Changes to a nanobody against a Caldicellulosiruptor cupin

The starting design was a 115-residue nanobody modelled against a largely hydrophobic face of the Cupin 2 conserved barrel domain protein from Caldicellulosiruptor, with CDR2 making most of the contact. All structures here were computed, so every effect on binding is a prediction and not a measurement.

Target sequence: MPKRNIKEEPVMFGDPGFSSWGIAYYKKGQKNIVERHTHDCDEYYFVLEGKLKVTSEDKEYILEKGDMLWTKMGDFHEIVEALEDTTMFWLEGPLMGKRRKGHQYEL

Starting nanobody: EVQLVESGGGLVQAGESLRLSCAASGSISDALLLGWYRQPPGKQREGVAAILIFGVPIYAESVKGRFAISKANAKNTVYLQMNSLRPEDTAVYYCKVFVNLRQYWGQGTQVTVSS

The two are predicted to dock like this:
């Protein structure tokens, strides 16, 4: 499942060689933050503060502090709305297949 | 600015254990990522283990069940416990910390595993 509760799933196995990362800030009530898209890598969102409405493969999830979203390469995902002032740390895994560039925070 | 100093490397025989340490010159309690990476002879640097925000550890498949990453915030130190070492674990091991919106690397420590 793309949403993970860290207390229930405390360990990951994968490739720790991340290609890019950043911090995003959203204001409460901000909508249509990142339109539906896909990447040629895995992507990870960690909500540090606030509350964020997202989709993964067209299913809606609410992320709060301590929640993460893990979207696999090729999964469609979207950031729909910041339900509170939100700070989010994001990471992208290694680029595979060279189908697309990373997210806009990748220079 | 954060400086990272790795220690604990050395020459060991296959099947033995080593514990690497990475001492940071500043606080790591707010780090978004703490990690260990290695460069085997003649190969590119590869990821070994990381602690992500909220304490989530991630391990490369090649070290699953043998290596354990941990940290001690009071000592500003990240550890890599390496058990059941194999000759293919021979590499320069690097510590990485993502803190204060910046990525920092150590200078590396050599681990050599003889058969």
């Amino acid at each position: 499942m793309p949403k993970r509760n860290i207390k229930e799933e405390p360990v990951m196995f994968g490739d720790p060689g991340f290609s890019s990362w950043g911090i995003a800030y959203y204001k409460k009530g901000q909508k249509n933050i990142v339109e539906r898209h896909t990447h040629d890598c895995d992507e990870y969102y960690f909500v540090l503060e606030g509350k964020l409405k997202v989709t993964s493969e067209d299913k809606e999830y609410i992320l709060e502090k301590g929640d993460m979203l893990w979207t696999k390469m090729g999964d469609f995902h979207e950031i729909v709305e910041a339900l509170e002032d939100t700070t989010m740390f994001w990471l992208e895994g290694p680029l595979m297949g060279k189908r697309r560039k990373g997210h806009q925070y990748e220079l | 600015e954060v400086q990272l100093v790795e220690s604990g490397g050395g020459l060991v025989q296959a099947g033995e254990s080593l514990r690497l340490s990475c001492a940071a010159s500043g606080s790591i309690s707010d780090a978004l990522l703490l990690g260990w990476y290695r460069q085997p002879p003649g190969k590119q640097r590869e990821g070994v283990a990381a602690i992500l925000i909220f304490g989530v550890p991630i391990y490369a498949e090649s070290v699953k069940g043998r290596f354990a990453i941990s940290k001690a915030n009071a000592k500003n130190t990240v550890y890599l416990q390496m058990n059941s070492l194999r000759p293919e674990d021979t590499a320069v091991y690097y510590c990485k910390v993502f803190v204060n919106l910046r990525q920092y690397w150590g200078q590396g420590t050599q681990v050599t595993v003889s058969s």

Numbering runs sequentially along each chain and follows no antibody scheme. In CDR2, the backbone of P57 and Y59 hydrogen-bonded to the target's backbone around M12 and G14, while L52, I53 and F54 gathered around target F46. The nanobody's L32 in CDR1, with F98, L101 and Q103 in CDR3, covered target W21, I23 and F89. From the framework, Y37 hydrogen-bonded to the backbone of target P16, and K64 lay against target F13.

1. The first mutant was L32->K + F54->M. In the parent sequence, meaning the best design so far, L32 touched target I23 and F89, and F54 sat against target I6, F46, L48 and G66. Computed binding went down, and the mutant could not be placed reliably. A charge among nonpolar side chains or the loss of the aromatic ring could each have been responsible.

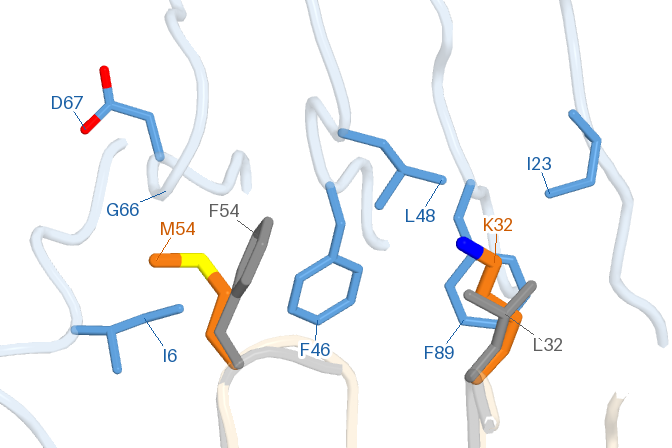
L32->K + F54->M laid onto the parent's pose near target I6, I23, F46, L48 and F89, with old side chains gray, new ones orange and target residues blue. Throughout, dashed lines are the polar contacts of just the one model drawn; some don't hold up in repeat predictions, and the text doesn't count them.

2. Y59->W enlarged a CDR2 residue whose ring rested on target V11 and F13 and whose backbone bonded to target M12 and G14. Predicted binding stayed about the same, and the tyrosine was kept. The tryptophan only grazed target M12, G14 and P16. Nearby, the nanobody's P57 lost its contact with target V11 and its hydrogen bond to M12, while V56 traded target M12 for F46. These contacts do not explain why the change cost so little.

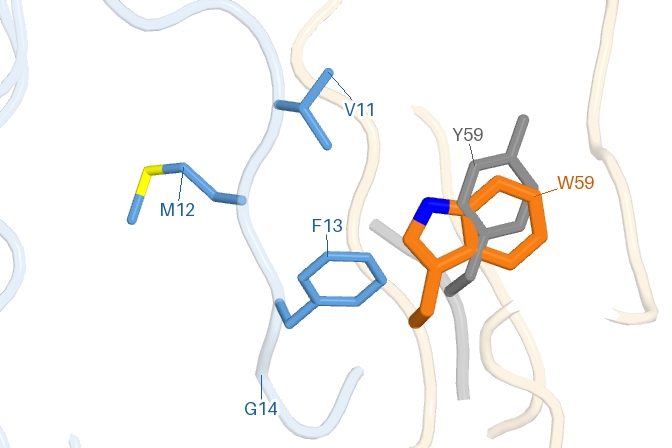
Y59->W beside target V11, M12, F13 and G14.

3. V56->A trimmed a CDR2 side chain that lay against target I6 and M12. This mutant was predicted to bind more weakly. No dependable pose emerged, but alanine was probably too short to fill the space beside those two hydrophobic residues.

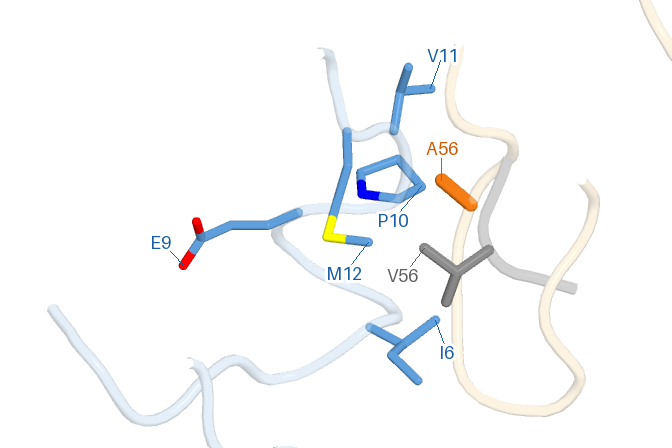
V56->A superposed on the parent's pose, with target I6, E9, P10, V11 and M12.

4. In CDR3, L101->E replaced a leucine that leaned on target I23. The result was a predicted loss, with the nanobody's position left uncertain. An isoleucine offers a carboxylate nothing to pair with, so the change likely gave up a nonpolar contact for no return.

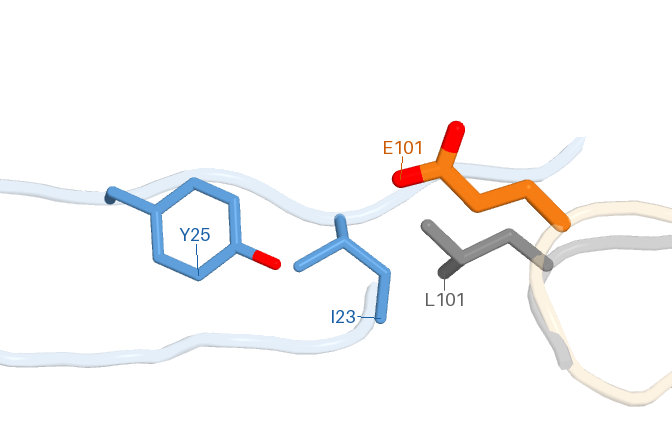
L101->E overlaid on the parent's pose, next to target I23 and Y25.

5. L52->R altered the CDR2 leucine nestled among target F18, F46 and L91. It was predicted to weaken binding, and the model gave no trustworthy arrangement of the complex. Arginine is long and costly to strip of water, which would plausibly make it a poor occupant of such an oily site.

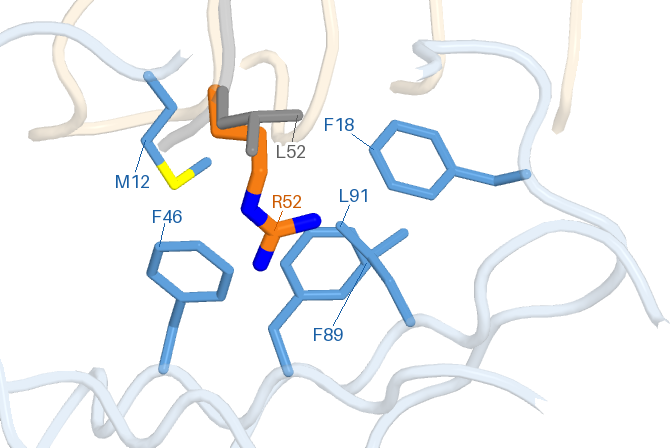
L52->R in the parent's pose, among target M12, F18, F46, F89 and L91.

6. Next door, I53->N changed a residue in contact with target F46 and L48. Computed binding went down, and there was no reliable pose to inspect. Asparagine replaces a beta-branched hydrocarbon with a polar amide, and either the shape or the polarity may have suited this surface poorly.

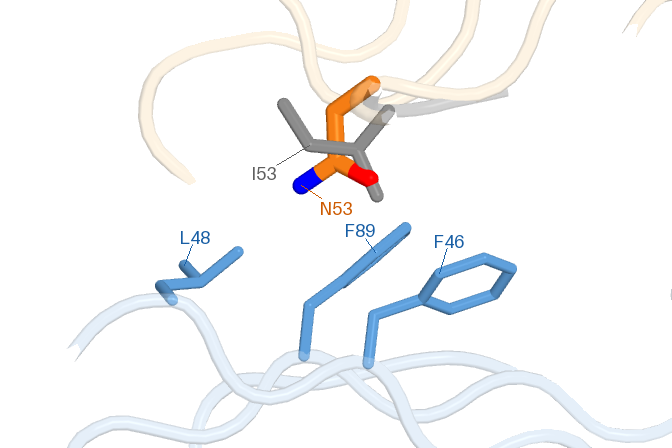
I53->N laid onto the parent's pose, facing target F46, L48 and F89.

7. G55->S + I58->P made two changes in CDR2, where G55 just brushed target P10 and I58 rested on target M12 and G14. The pair was predicted to diminish binding and left the docking unresolved. Proline may have distorted the segment that pairs with the target's backbone, or serine may have strained a turn that needed glycine. This mutant could not separate the two.

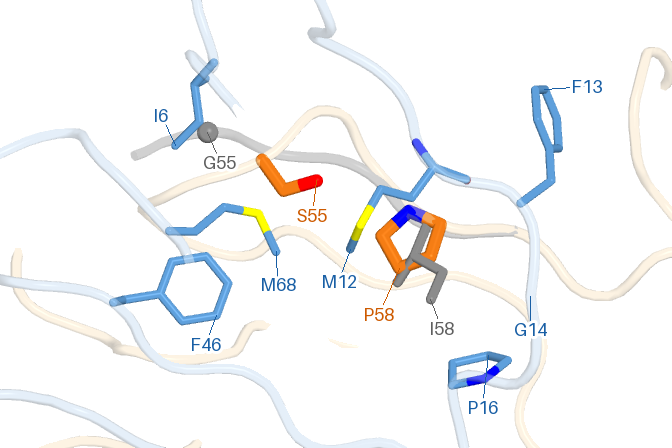
G55->S + I58->P superposed on the parent's pose, with target I6, M12, F13, G14, P16, F46 and M68.

8. F98->R exchanged the CDR3 ring that met target W21 and F89. The mutant was predicted to bind more weakly, and its placement was unclear. Arginine can stack on aromatic rings, but here that presumably did not repay the cost of partly burying its charge.

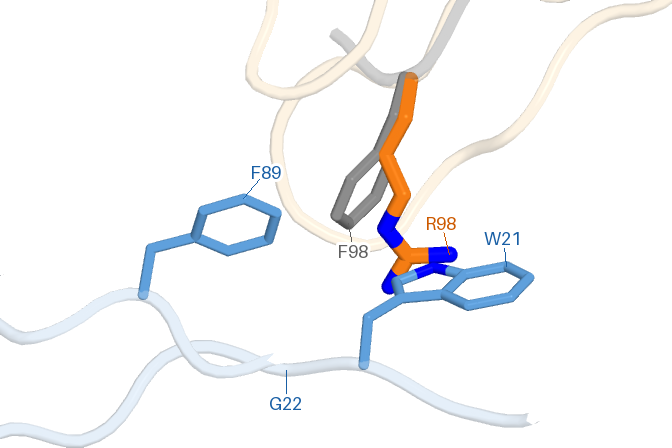
F98->R overlaid on the parent's pose, near target W21, G22 and F89.

9. Y59->F + F98->D removed the hydroxyl from the ring lying on target V11 and F13, and substituted the residue touching target W21 and F89. Together they gave a predicted loss, without a credible pose. An aspartate facing two aromatic rings seems the likelier cause on chemical grounds, although neither change was tested alone.

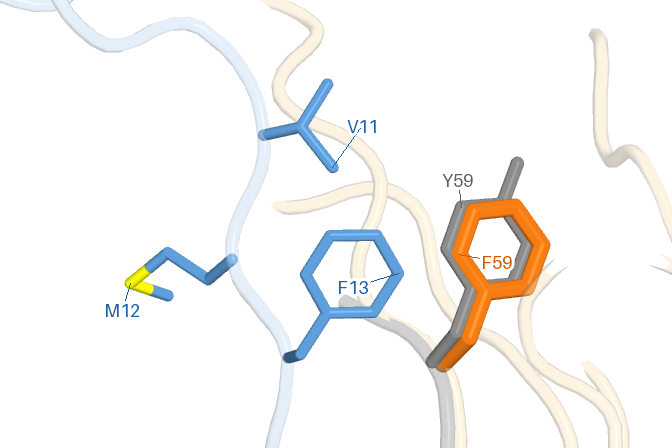
Y59->F in the parent's pose, beside target V11, M12 and F13.

10. L32->R + G55->N changed the CDR1 leucine on target I23 and F89 along with the CDR2 glycine that skimmed target P10. Computed binding went down, so the starting design remained the parent sequence. The complex was too uncertain to read. As in the first mutant, a positive charge at position 32 may have been unwelcome, but the accompanying change could also have contributed.

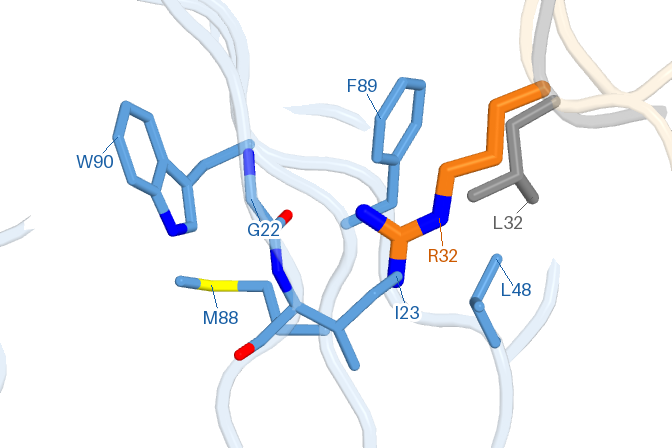
L32->R laid onto the parent's pose, with target G22, I23, L48, M88, F89 and W90.

11. I53->T returned to the CDR2 isoleucine that touched target F46 and L48. It was predicted to strengthen binding, and this mutant became the parent sequence. Threonine kept both contacts and added target F89, while framework Y37 now also pressed against target P16. Since asparagine had given a predicted loss here, polarity alone is an unlikely explanation. Threonine retains isoleucine's beta branch and a methyl group in a smaller volume, which may have let the loop settle more closely.

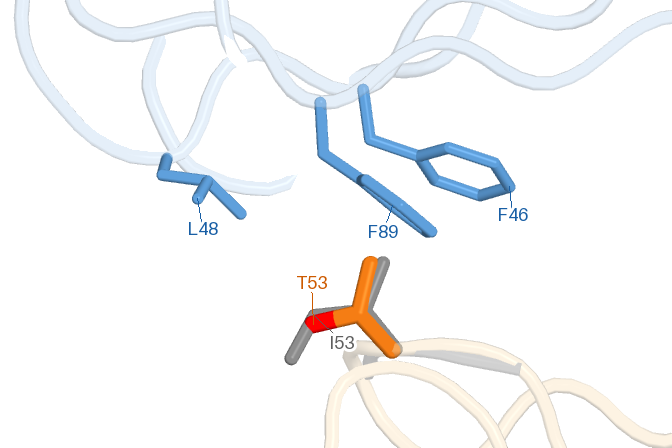
I53->T against target F46, L48 and F89.

12. L32->V shortened the CDR1 leucine, which in the new parent sequence lay against target L48 and F89. Computed binding went down sharply, and no convincing pose was found. Valine is also hydrophobic, so the position appeared to depend on leucine's reach or shape as well as its nonpolar character.

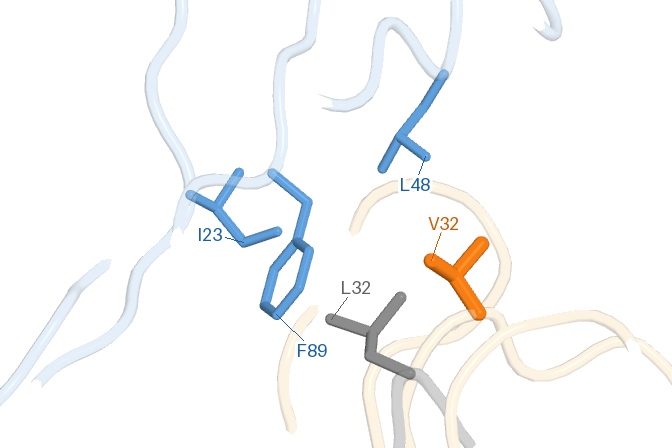
L32->V near target I23, L48 and F89.

13. V56->F + F98->L put a ring in place of the CDR2 valine on target I6 and M12, and removed the CDR3 ring on target W21 and F89. The mutant was predicted to bind more tightly, and both changes were carried forward. F56 kept the valine's partners and also reached target R4, N5, E9, F46 and M68, while L98 still met target W21 and F89. Elsewhere, the nanobody's I58 picked up target Y44 and its Q103 left target W21. Broader coverage at 56 or an easier fit at 98 could account for the result, so neither can be credited alone.

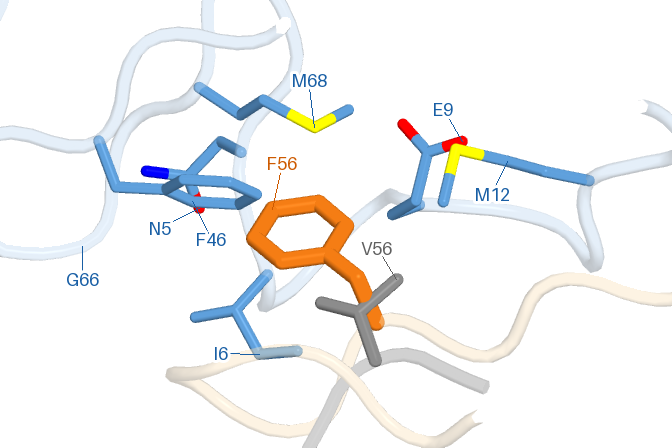
V56->F surrounded by target N5, I6, E9, M12, F46, G66 and M68.

14. P57->I replaced the CDR2 proline that touched target V11 and shared a backbone hydrogen bond with target M12. This brought a predicted gain, and isoleucine joined the parent sequence. I57 gave up the V11 contact, kept the bond to M12 and formed another with the backbone of target P10. Proline has no amide hydrogen to donate, so the likely benefit was a freed backbone NH that extended the pairing between the chains.

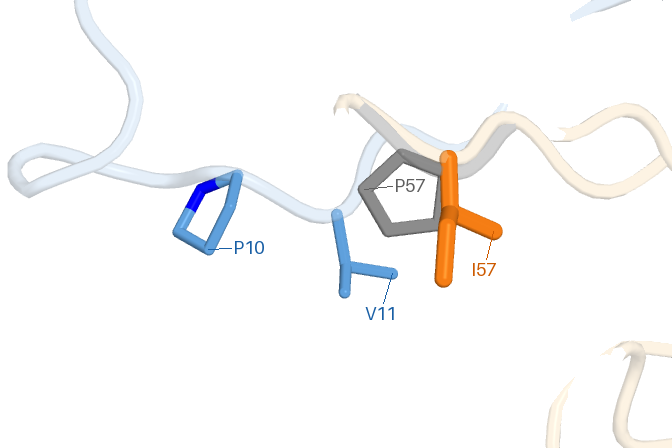
P57->I alongside target P10 and V11.

15. F56->V restored the original residue where phenylalanine now contacted target R4, N5, I6, P10, F46 and M68. Computed binding hardly moved, and F56 stayed. Valine touched target I6, M12, F46 and M68. The nanobody's T53 lost target F89 and its F54 lost target K65, while Y37 gained packing against target P16. The ring's wider reach therefore seemed dispensable in this setting. That hints that F98->L mattered in the earlier pair, though the arrival of I57 in between leaves the point open.

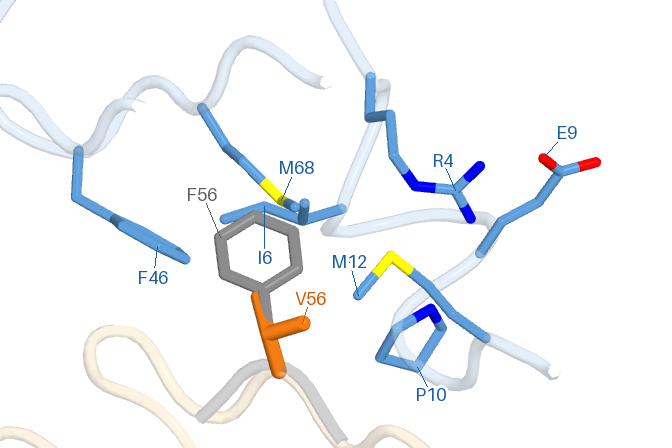
F56->V with target R4, I6, E9, P10, M12, F46 and M68.

16. L32->S placed a small polar residue where the CDR1 leucine met target L48 and F89. The predicted loss was large, and the nanobody had no well-defined position on the target. Taken with the valine result, this suggests that shorter side chains, polar or not, could not span the gap to this hydrophobic patch.

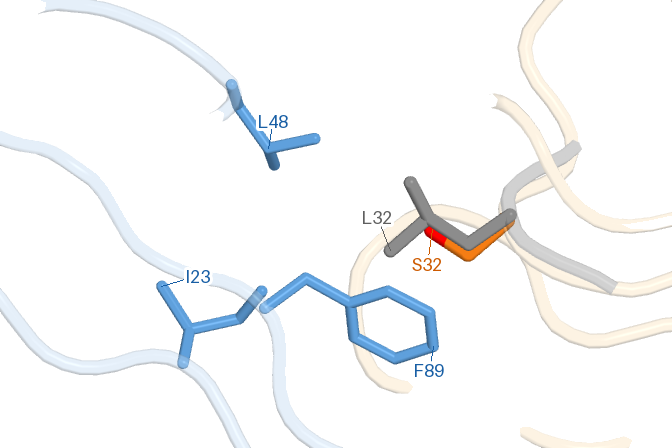
L32->S superposed on the parent's pose, near target I23, L48 and F89.

17. I57->W enlarged the CDR2 residue whose backbone bonded to target P10 and M12. The change was predicted to weaken binding and was not kept. Tryptophan preserved both bonds and added contact with target V11, so the contacts do not account for the result. Its bulk may have imposed a strain that they do not reveal.

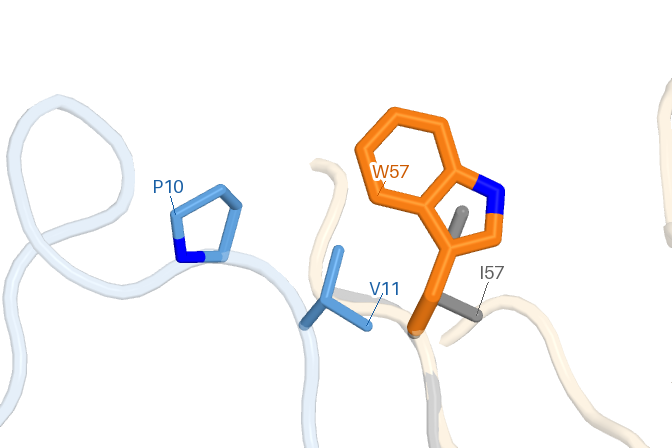
I57->W next to target P10 and V11.

18. L52->V shortened the CDR2 leucine set among target F18, F46 and L91. Predicted binding was essentially unchanged, and the parent sequence kept leucine. Valine held on to target F46 and L91 but no longer reached F18. The nanobody's L33, T53 and I58 lost contact with target L91, F89 and G14, respectively, while its Y37 gained target G17. Set beside the arginine result, this suggests that the site could accept a smaller side chain that stayed nonpolar.

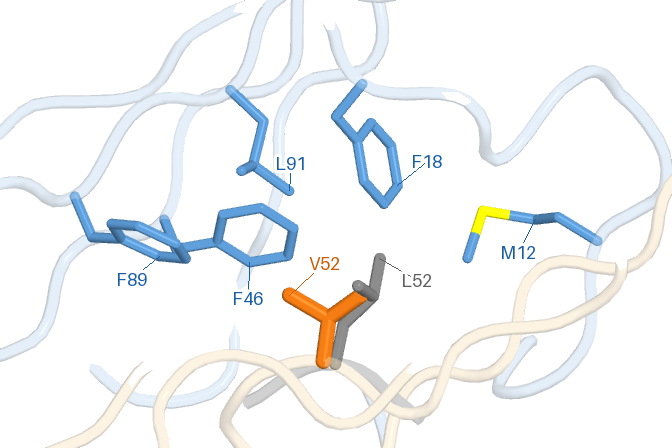
L52->V among target M12, F18, F46, F89 and L91.

The best design overall was mutant 14, which carried I53->T + V56->F + P57->I + F98->L relative to the start. It was predicted to bind far more tightly than the starting nanobody, and its interface was modelled with confidence.

Final nanobody: EVQLVESGGGLVQAGESLRLSCAASGSISDALLLGWYRQPPGKQREGVAAILTFGFIIYAESVKGRFAISKANAKNTVYLQMNSLRPEDTAVYYCKVLVNLRQYWGQGTQVTVSS

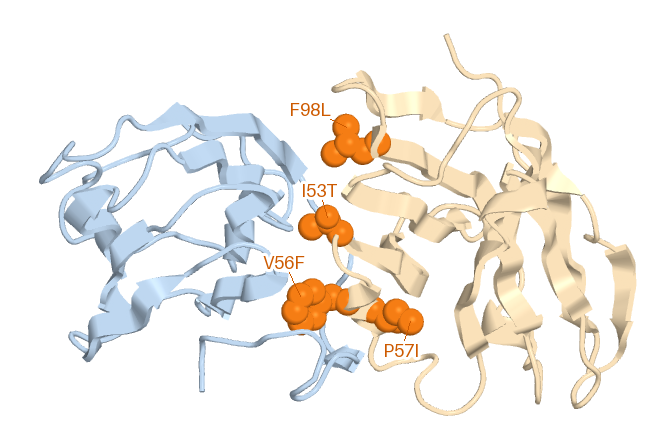
The whole final complex, with the target pale blue, the nanobody pale orange and the side chains that differ from the start shown as orange spheres.

For this target, the predictions favored a binder that combined backbone pairing with well-fitted hydrophobic side chains. The pairing ran from nanobody positions 57 and 59 to target P10, M12 and G14. Isoleucine was preferred at 57 over both proline and tryptophan, which points to a residue of moderate size with a free backbone NH. Tyrosine at 59 maintained the pairing, and tryptophan offered no advantage.

On the hydrophobic face, the clearest preference was for leucine at nanobody position 32, against target L48 and F89. Around target F46, the predictions favored leucine or valine at 52, the small beta-branched threonine at 53, and valine or phenylalanine at 56. The nanobody's F54 and I58 were well engaged, though neither was changed alone. In CDR3, the best design used leucines at 98 and 101 to cover target W21, F89 and I23.

The changes to avoid were shortening the nanobody's L32, cutting position 56 back to alanine, and putting asparagine at 53. Every mutant that brought a charge onto this face, at 32, 52, 98 or 101, also gave a predicted loss, although those at 32 came with a second change. Extra contacts from a larger ring were not enough on their own to raise computed binding.